The nanobody in this run covers a surface where helices meet strands on the HTH TFE/IIEalpha-type domain of transcription factor E from Thermofilum pendens. The helices present mostly charged and polar side chains, while the strands are rich in tyrosine and tryptophan. All structures and binding outcomes here are computed predictions, and none comes from an experiment.

Target: AHEALAEIAGKMFGDNAKKVMMVLASNVEVSDEDLAKDLKMDPPELRKLLNDLFEARLVKYRRARDENIGWYKYYWRITDEPIQ

Starting nanobody: QVQLVESGGGLVQAGGSLRLSCAASGRISSFDVMGWYRQAPGKQRELVAAIFLDGGKYYGDFVKGRFTISRGNAKNTVYLQMNSLSVEDTAVYYCAASRFPGPPELVDRPEEFVYWGQGTQVTVSS

Backbone model:
Amino acid sequence: AHEALAEIAGKMFGDNAKKVMMVLASNVEVSDEDLAKDLKMDPPELRKLLNDLFEARLVKYRRARDENIGWYKYYWRITDEPIQ
Amino acid sequence: QVQLVESGGGLVQAGGSLRLSCAASGRISSFDVMGWYRQAPGKQRELVAAIFLDGGKYYGDFVKGRFTISRGNAKNTVYLQMNSLSVEDTAVYYCAASRFPGPPELVDRPEEFVYWGQGTQVTVSS
Repeated sequence: AHEALAEIAGKMFGDNAKKVMMVLASNVEVSDEDLAKDLKMDPPELRKLLNDLFEARLVKYRRARDENIGWYKYYWRITDEPIQ
Repeated sequence: QVQLVESGGGLVQAGGSLRLSCAASGRISSFDVMGWYRQAPGKQRELVAAIFLDGGKYYGDFVKGRFTISRGNAKNTVYLQMNSLSVEDTAVYYCAASRFPGPPELVDRPEEFVYWGQGTQVTVSS
């Protein structure tokens, strides 16, 4: 199931989108910072890609305050259910 | 689709005030940052102000206390109160937003914002 979603993301938004989906399939939930490191992408470029995936309802995120950096971290996962 | 719609621009005499508004429509989850950029002819876009969901506010150096950014009761509306305007403030003002921005010190980079309005003209006459 997750492999099929990765193929769809790749078809819609390119190879980096497929790679994002594959990392999320392997790790359940990953921060955007770690995704950028794993894919060797500039963070703003990755965040735009994640926004595309979010708008296509392929991923979702949660926000959590990180006391160590004094800012929020955004954790991403594959959407488990279609939007009704 | 998310759309940002600016309003409140126009012609004003030097020393005057304007209040800009921006409302987002479409898929409504909150934007963790909203803000304003401006661009005068022949210049690069520059940060005017940004406000984060937690209330943190950031201004371009040229603002010098003259402008105030605020959020409306709805999470998807932002305002810019512009006082003591001068001819140097003449520009197109763009609303900008992002759902999951990077750290606040990056707000002066336009690439940190995903959504942009079409802009509203502010013209300050002497």

Numbering is sequential along each chain, without an antibody scheme, and residues belong to the nanobody unless marked as the target's. Each round modifies the incumbent, the best design so far, and its substitutions are discarded unless stated otherwise.

Round 1 makes R27M in CDR1 and P103V in CDR3. R27 sits near the like-charged target R57, and P103 grazes target W71. Predicted affinity is far lower. No reliable pose emerges, so neither substitution can be singled out.

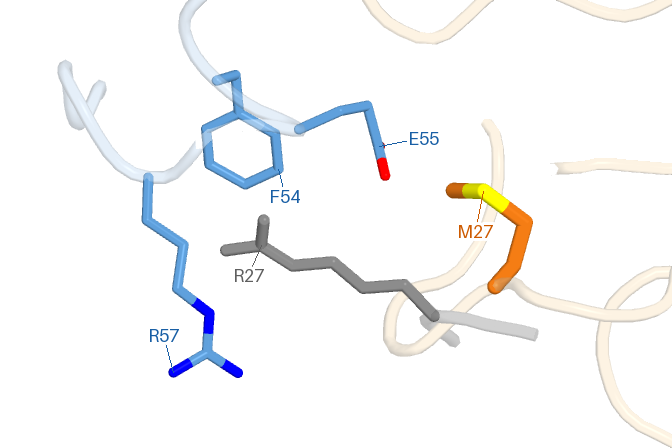
R27M beside target F54, E55 and R57, with the old side chain gray, the new one orange and target residues blue. Each close-up shows one of several predicted models, with close polar atoms joined by dashes; only those that persist from model to model count as bonds in the text.

Round 2 pairs F52Y in CDR2 with F100L in CDR3. F52 rests on target W71, while F100 nestles among target R47, L50, N51, Y61, Y74 and W76. The pair is predicted to weaken binding greatly, leaving the pose uncertain. Leucine may underfill this largely aromatic pocket, though the added hydroxyl at 52 could also matter.

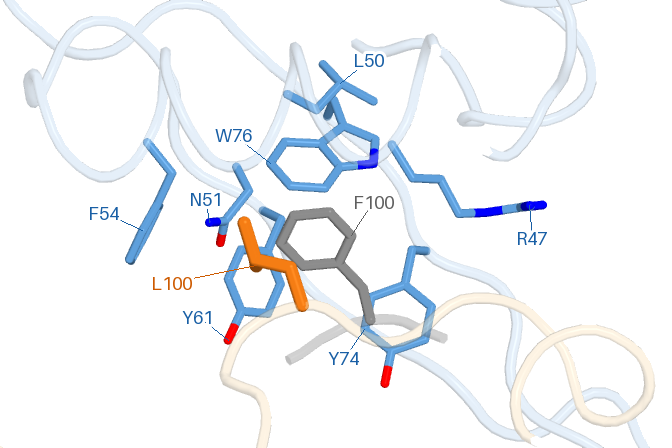
F100L among target R47, L50, N51, F54, Y61, Y74 and W76.

In round 3, P101L and P104S replace CDR3 prolines lying against target Y74 and W71, respectively. This is expected to reduce affinity sharply. The nanobody cannot be placed with confidence, perhaps because the loop needs proline's rigidity.

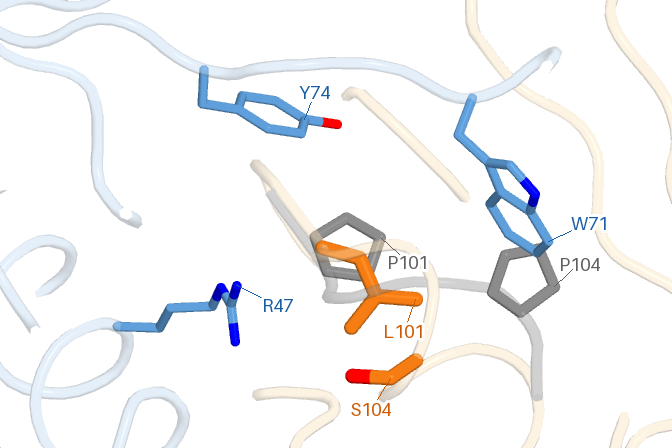
P101L and P104S with target R47, W71 and Y74.

Round 4 brings S29F in CDR1 and G56R in CDR2. S29 brushes target F54 and Y61, and G56 has no stable partner. Predicted affinity is higher, and both substitutions are kept. R56 hydrogen-bonds to the backbone of target G70, while F29 makes no lasting contact. Elsewhere, R27 gains a salt bridge to target E55, and P101 meets target W71. The benefit may therefore be partly indirect.

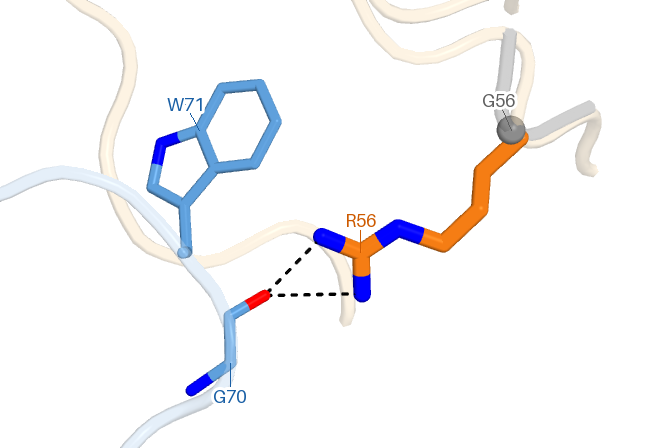
G56R near target G70 and W71.

Round 5 tries F31L, at a CDR1 position without steady contact, and L53D, where the CDR2 leucine leans on target Y72. The pair is predicted to strengthen binding and joins the incumbent. D53 forms a salt bridge with target R63, which plausibly makes an acid a better fit here. F29 also settles on target F54, and hydrogen bonds link R99 to target N51 and the Q1 backbone to target E55.

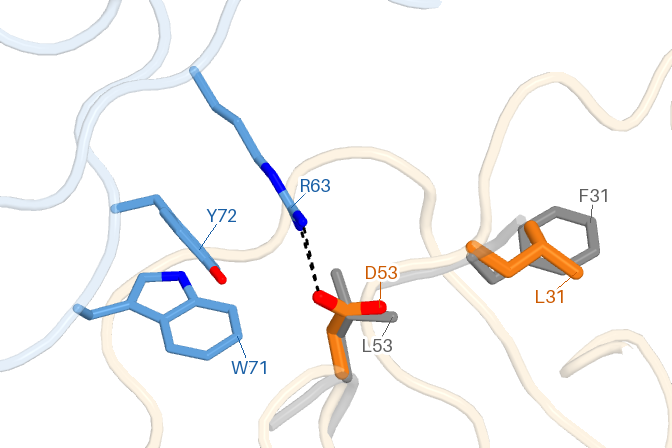
L53D and F31L with target R63, W71 and Y72.

Round 6 makes K57T in CDR2 and D108R in CDR3, where neither old residue steadily engages the target. Predicted affinity is lower. The new side chains find no partners either. R109 gains a salt bridge to target D42, but R99, P101 and E111 lose contacts with target N51, W71 and P44, respectively, suggesting that CDR3 shifts.

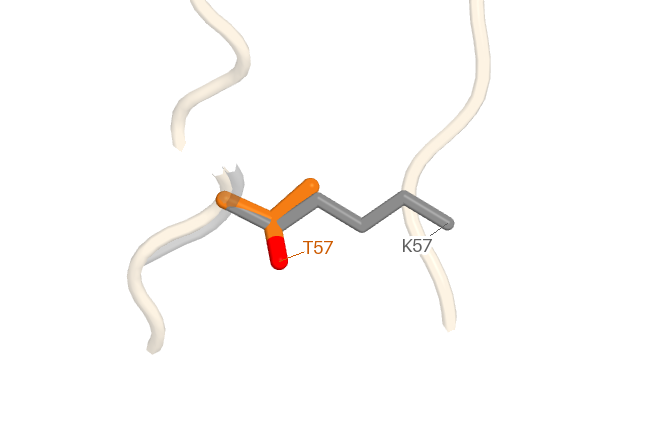
K57T, with no target residue near enough to draw.

Round 7 combines K57T with D54G in CDR2, removing an aspartate that pairs with target R65 and touches target W71. Predicted affinity is essentially unchanged. Neither new residue holds the target, but D32 and the P101 backbone gain contacts with target W71, and D53 with target Y72, possibly offsetting the loss.

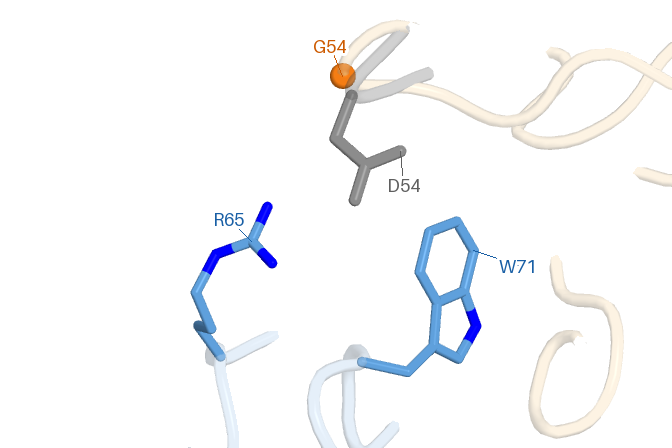
D54G beside target R65 and W71.

Round 8 introduces R56I and P101A. R56 bonds to the backbone of target G70 near the like-charged target R65, and P101 lies on target W71. The substitutions are expected to reduce affinity greatly. I56 packs against target R65 and Y72, while A101 has a backbone hydrogen bond to target W71. These apparently cannot replace the proline ring, the arginine's bond, or both.

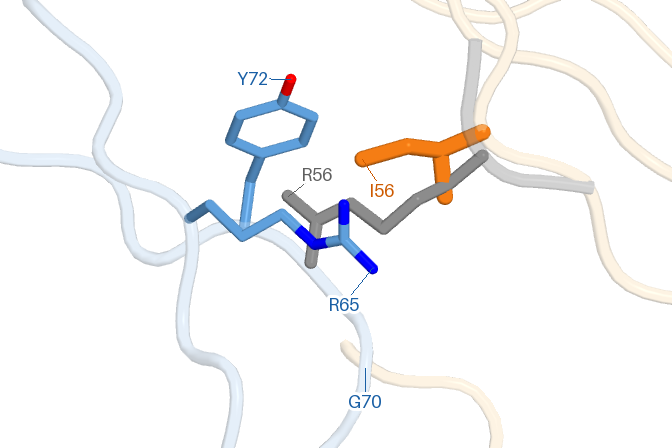
R56I with target R65, G70 and Y72, the old binder overlaid on the new pose.

Round 9 tests R99K and P101E. R99 in CDR3 engages target N51, F54 and E55, and P101 rests on target W71. Predicted affinity is much lower, with no dependable pose. Lysine keeps the charge but lacks arginine's flat, multiply bonding head, and glutamate probably suits an aromatic surface poorly.

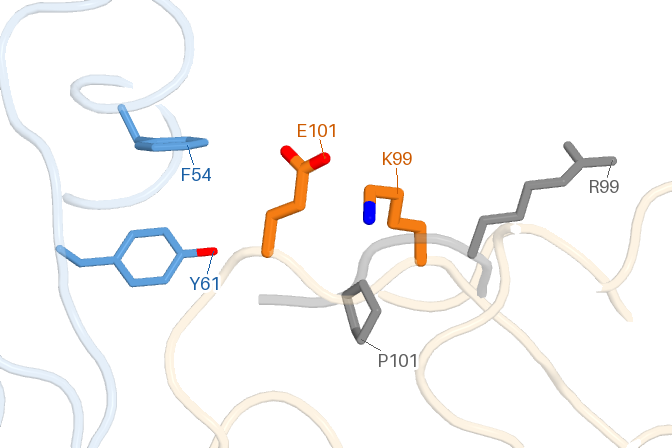
P101E and R99K with target F54 and Y61, the old binder overlaid on the new pose.

Round 10 makes P103Y and Y115S in CDR3. P103 skims target W71, whereas Y115 hydrogen-bonds to target N51 and E55. Binding is predicted to weaken severely. Y103 reaches target E33, I69 and W71, but S115 is likely too short to reach the helix. The added contacts seem not to repay the lost bonds or loop stiffness.

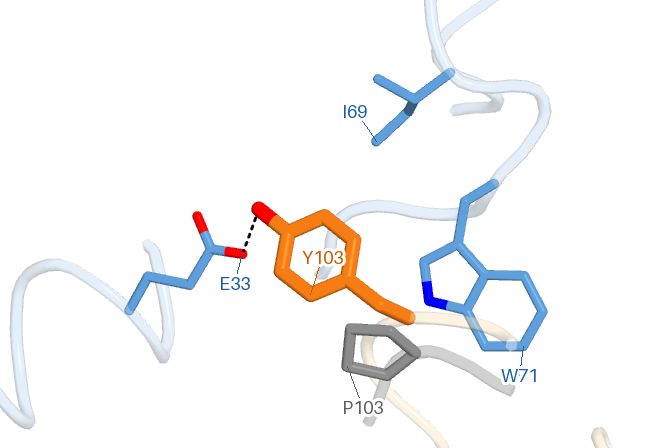
P103Y with target E33, I69 and W71.

In round 11, P103M and P104Y replace prolines that touch target W71, the first only lightly. Predicted affinity is far lower. The pose is unresolved, and larger residues on a freer backbone may distort this turn.

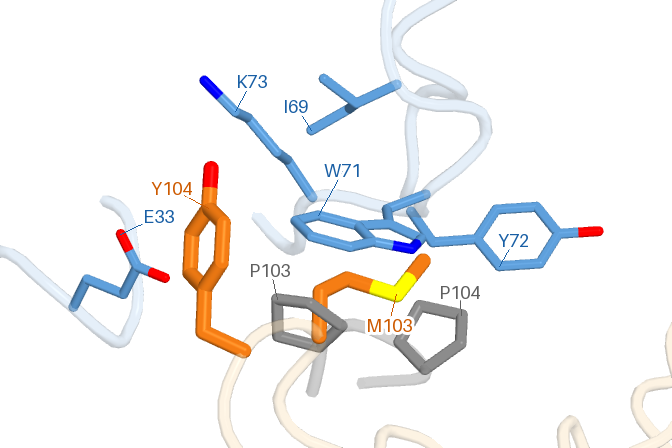
P104Y and P103M with target E33, I69, W71, Y72 and K73, the old binder overlaid on the new pose.

Round 12 couples P101A with E111S, at CDR3 positions packed against target W71 and P44, respectively. This is expected to reduce affinity substantially. S111 still touches target P44, and A101 again trades packing for a backbone hydrogen bond. Every replacement of P101 so far accompanies a large predicted loss, which implicates the proline, although none is tested alone.

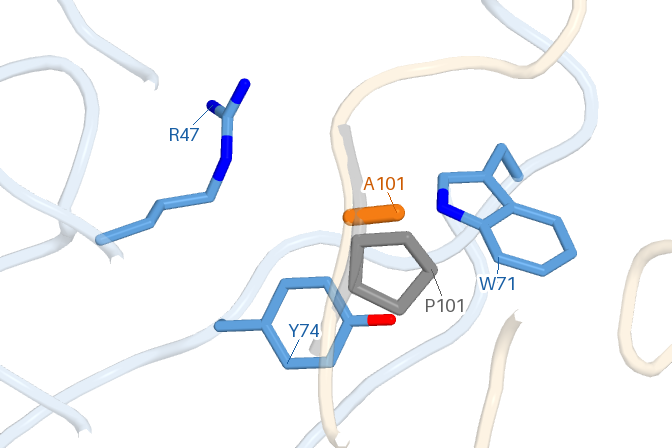
P101A with target R47, W71 and Y74.

Round 13 tries S30E in CDR1 and F113Y in CDR3. S30 hydrogen-bonds to target Y61, and F113 just reaches target K48. The pair is predicted to weaken binding. Both contacts survive, but D54 loses target R65 and W71, and R56 loses target G70, so the cost may arise indirectly in CDR2.

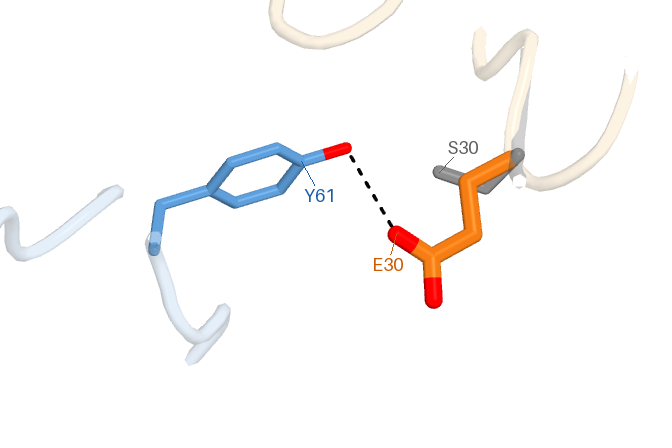
S30E beside target Y61.

Round 14 revisits D54G, now with Y58R in CDR2. D54 contacts target R65 and W71, while Y58 has no regular partner. Predicted affinity is slightly higher, and this design becomes the incumbent. Neither new residue engages the target, and the contacts gained in round 7 reappear. Glycine may let its neighbours settle, but the contacts do not explain why this pairing fares better.

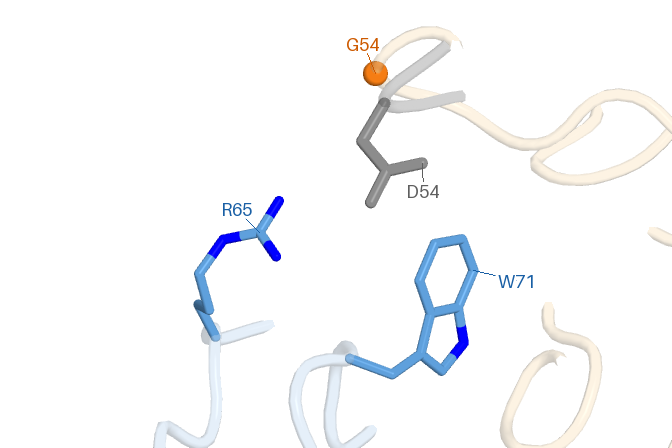
D54G with target R65 and W71.

Round 15 makes F29S and, in CDR3, V114F. F29 lies against target F54 and Y61, and V114 against target N51. Predicted affinity stays about level. F114 spreads across target R47, K48 and N51, while S29 and S30 lose hold of the target, so gains and losses may cancel.

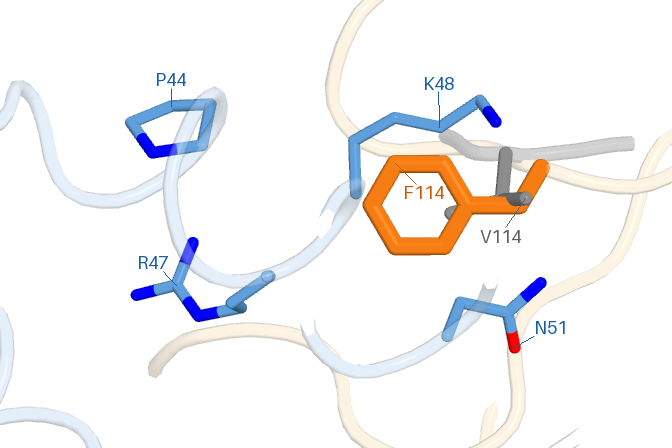
V114F with target P44, R47, K48 and N51.

Round 16 pairs D53E with Y115A. D53 engages target R63 and Y72, and Y115 bonds to target N51 and E55. The change is predicted to weaken binding greatly. E53 retains the salt bridge and hydrogen bond but not the packing on target Y72, while A115, F29 and S30 lose their contacts. As in round 10, the missing tyrosine is a likely cause.

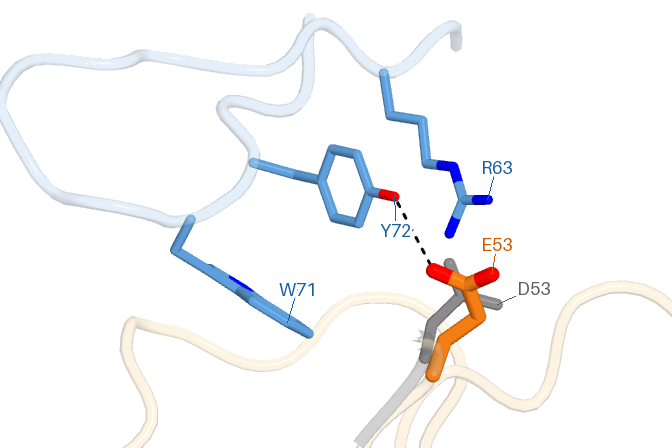
D53E with target R63, W71 and Y72.

Round 17 introduces F52I and E111I, where the old residues rest on target W71 and P44, respectively. Predicted affinity is much lower. Both isoleucines keep those partners, but the P101 backbone bond to target W71 and the R109 salt bridge to target D42 disappear. A branched aliphatic group may be a poor stand-in for the ring, the acid, or both.

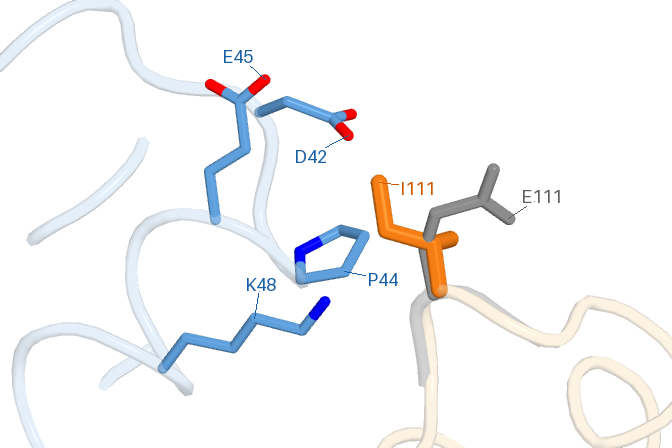
E111I with target D42, P44, E45 and K48.

The best design overall comes from round 14 and carries S29F, F31L, L53D, D54G, G56R and Y58R. Its interface is modelled with confidence, and its predicted affinity is far higher than that of the starting nanobody.

Final nanobody: QVQLVESGGGLVQAGGSLRLSCAASGRIFSLDVMGWYRQAPGKQRELVAAIFDGGRKRYGDFVKGRFTISRGNAKNTVYLQMNSLSVEDTAVYYCAASRFPGPPELVDRPEEFVYWGQGTQVTVSS

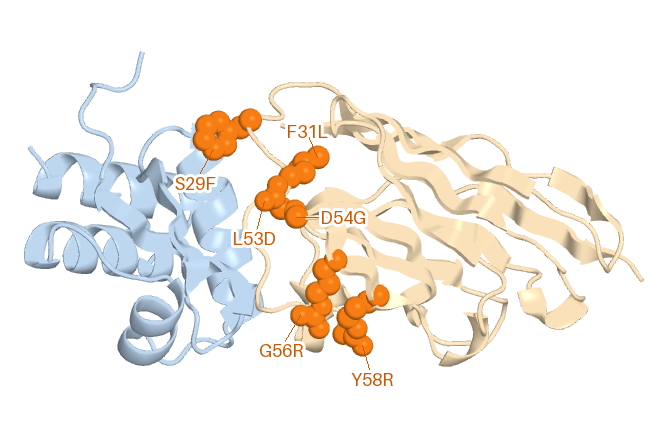
The final complex, with the target pale blue, the binder pale orange and side chains that differ from the start as orange spheres.

Because substitutions always come in pairs, each positional preference is an inference. The predictions favor an intact CDR3 core: phenylalanine at 100 in the pocket between helix and strands, prolines at 101 and 104 against target W71, and R99 and Y115 bonding to target N51 and E55. Around it, they favor acids at 32 and 53 facing target R63, phenylalanine at 52 on target W71, arginine at 56, and glutamates at 111 and 112 near target P44 and R47. F29 and S30 cover target F54 and Y61, though F29 appears dispensable when 114 is phenylalanine. The predictions argue against replacing the CDR3 prolines, including P103, or shrinking the aromatics at 52, 100 and 115, even when new contacts appear elsewhere.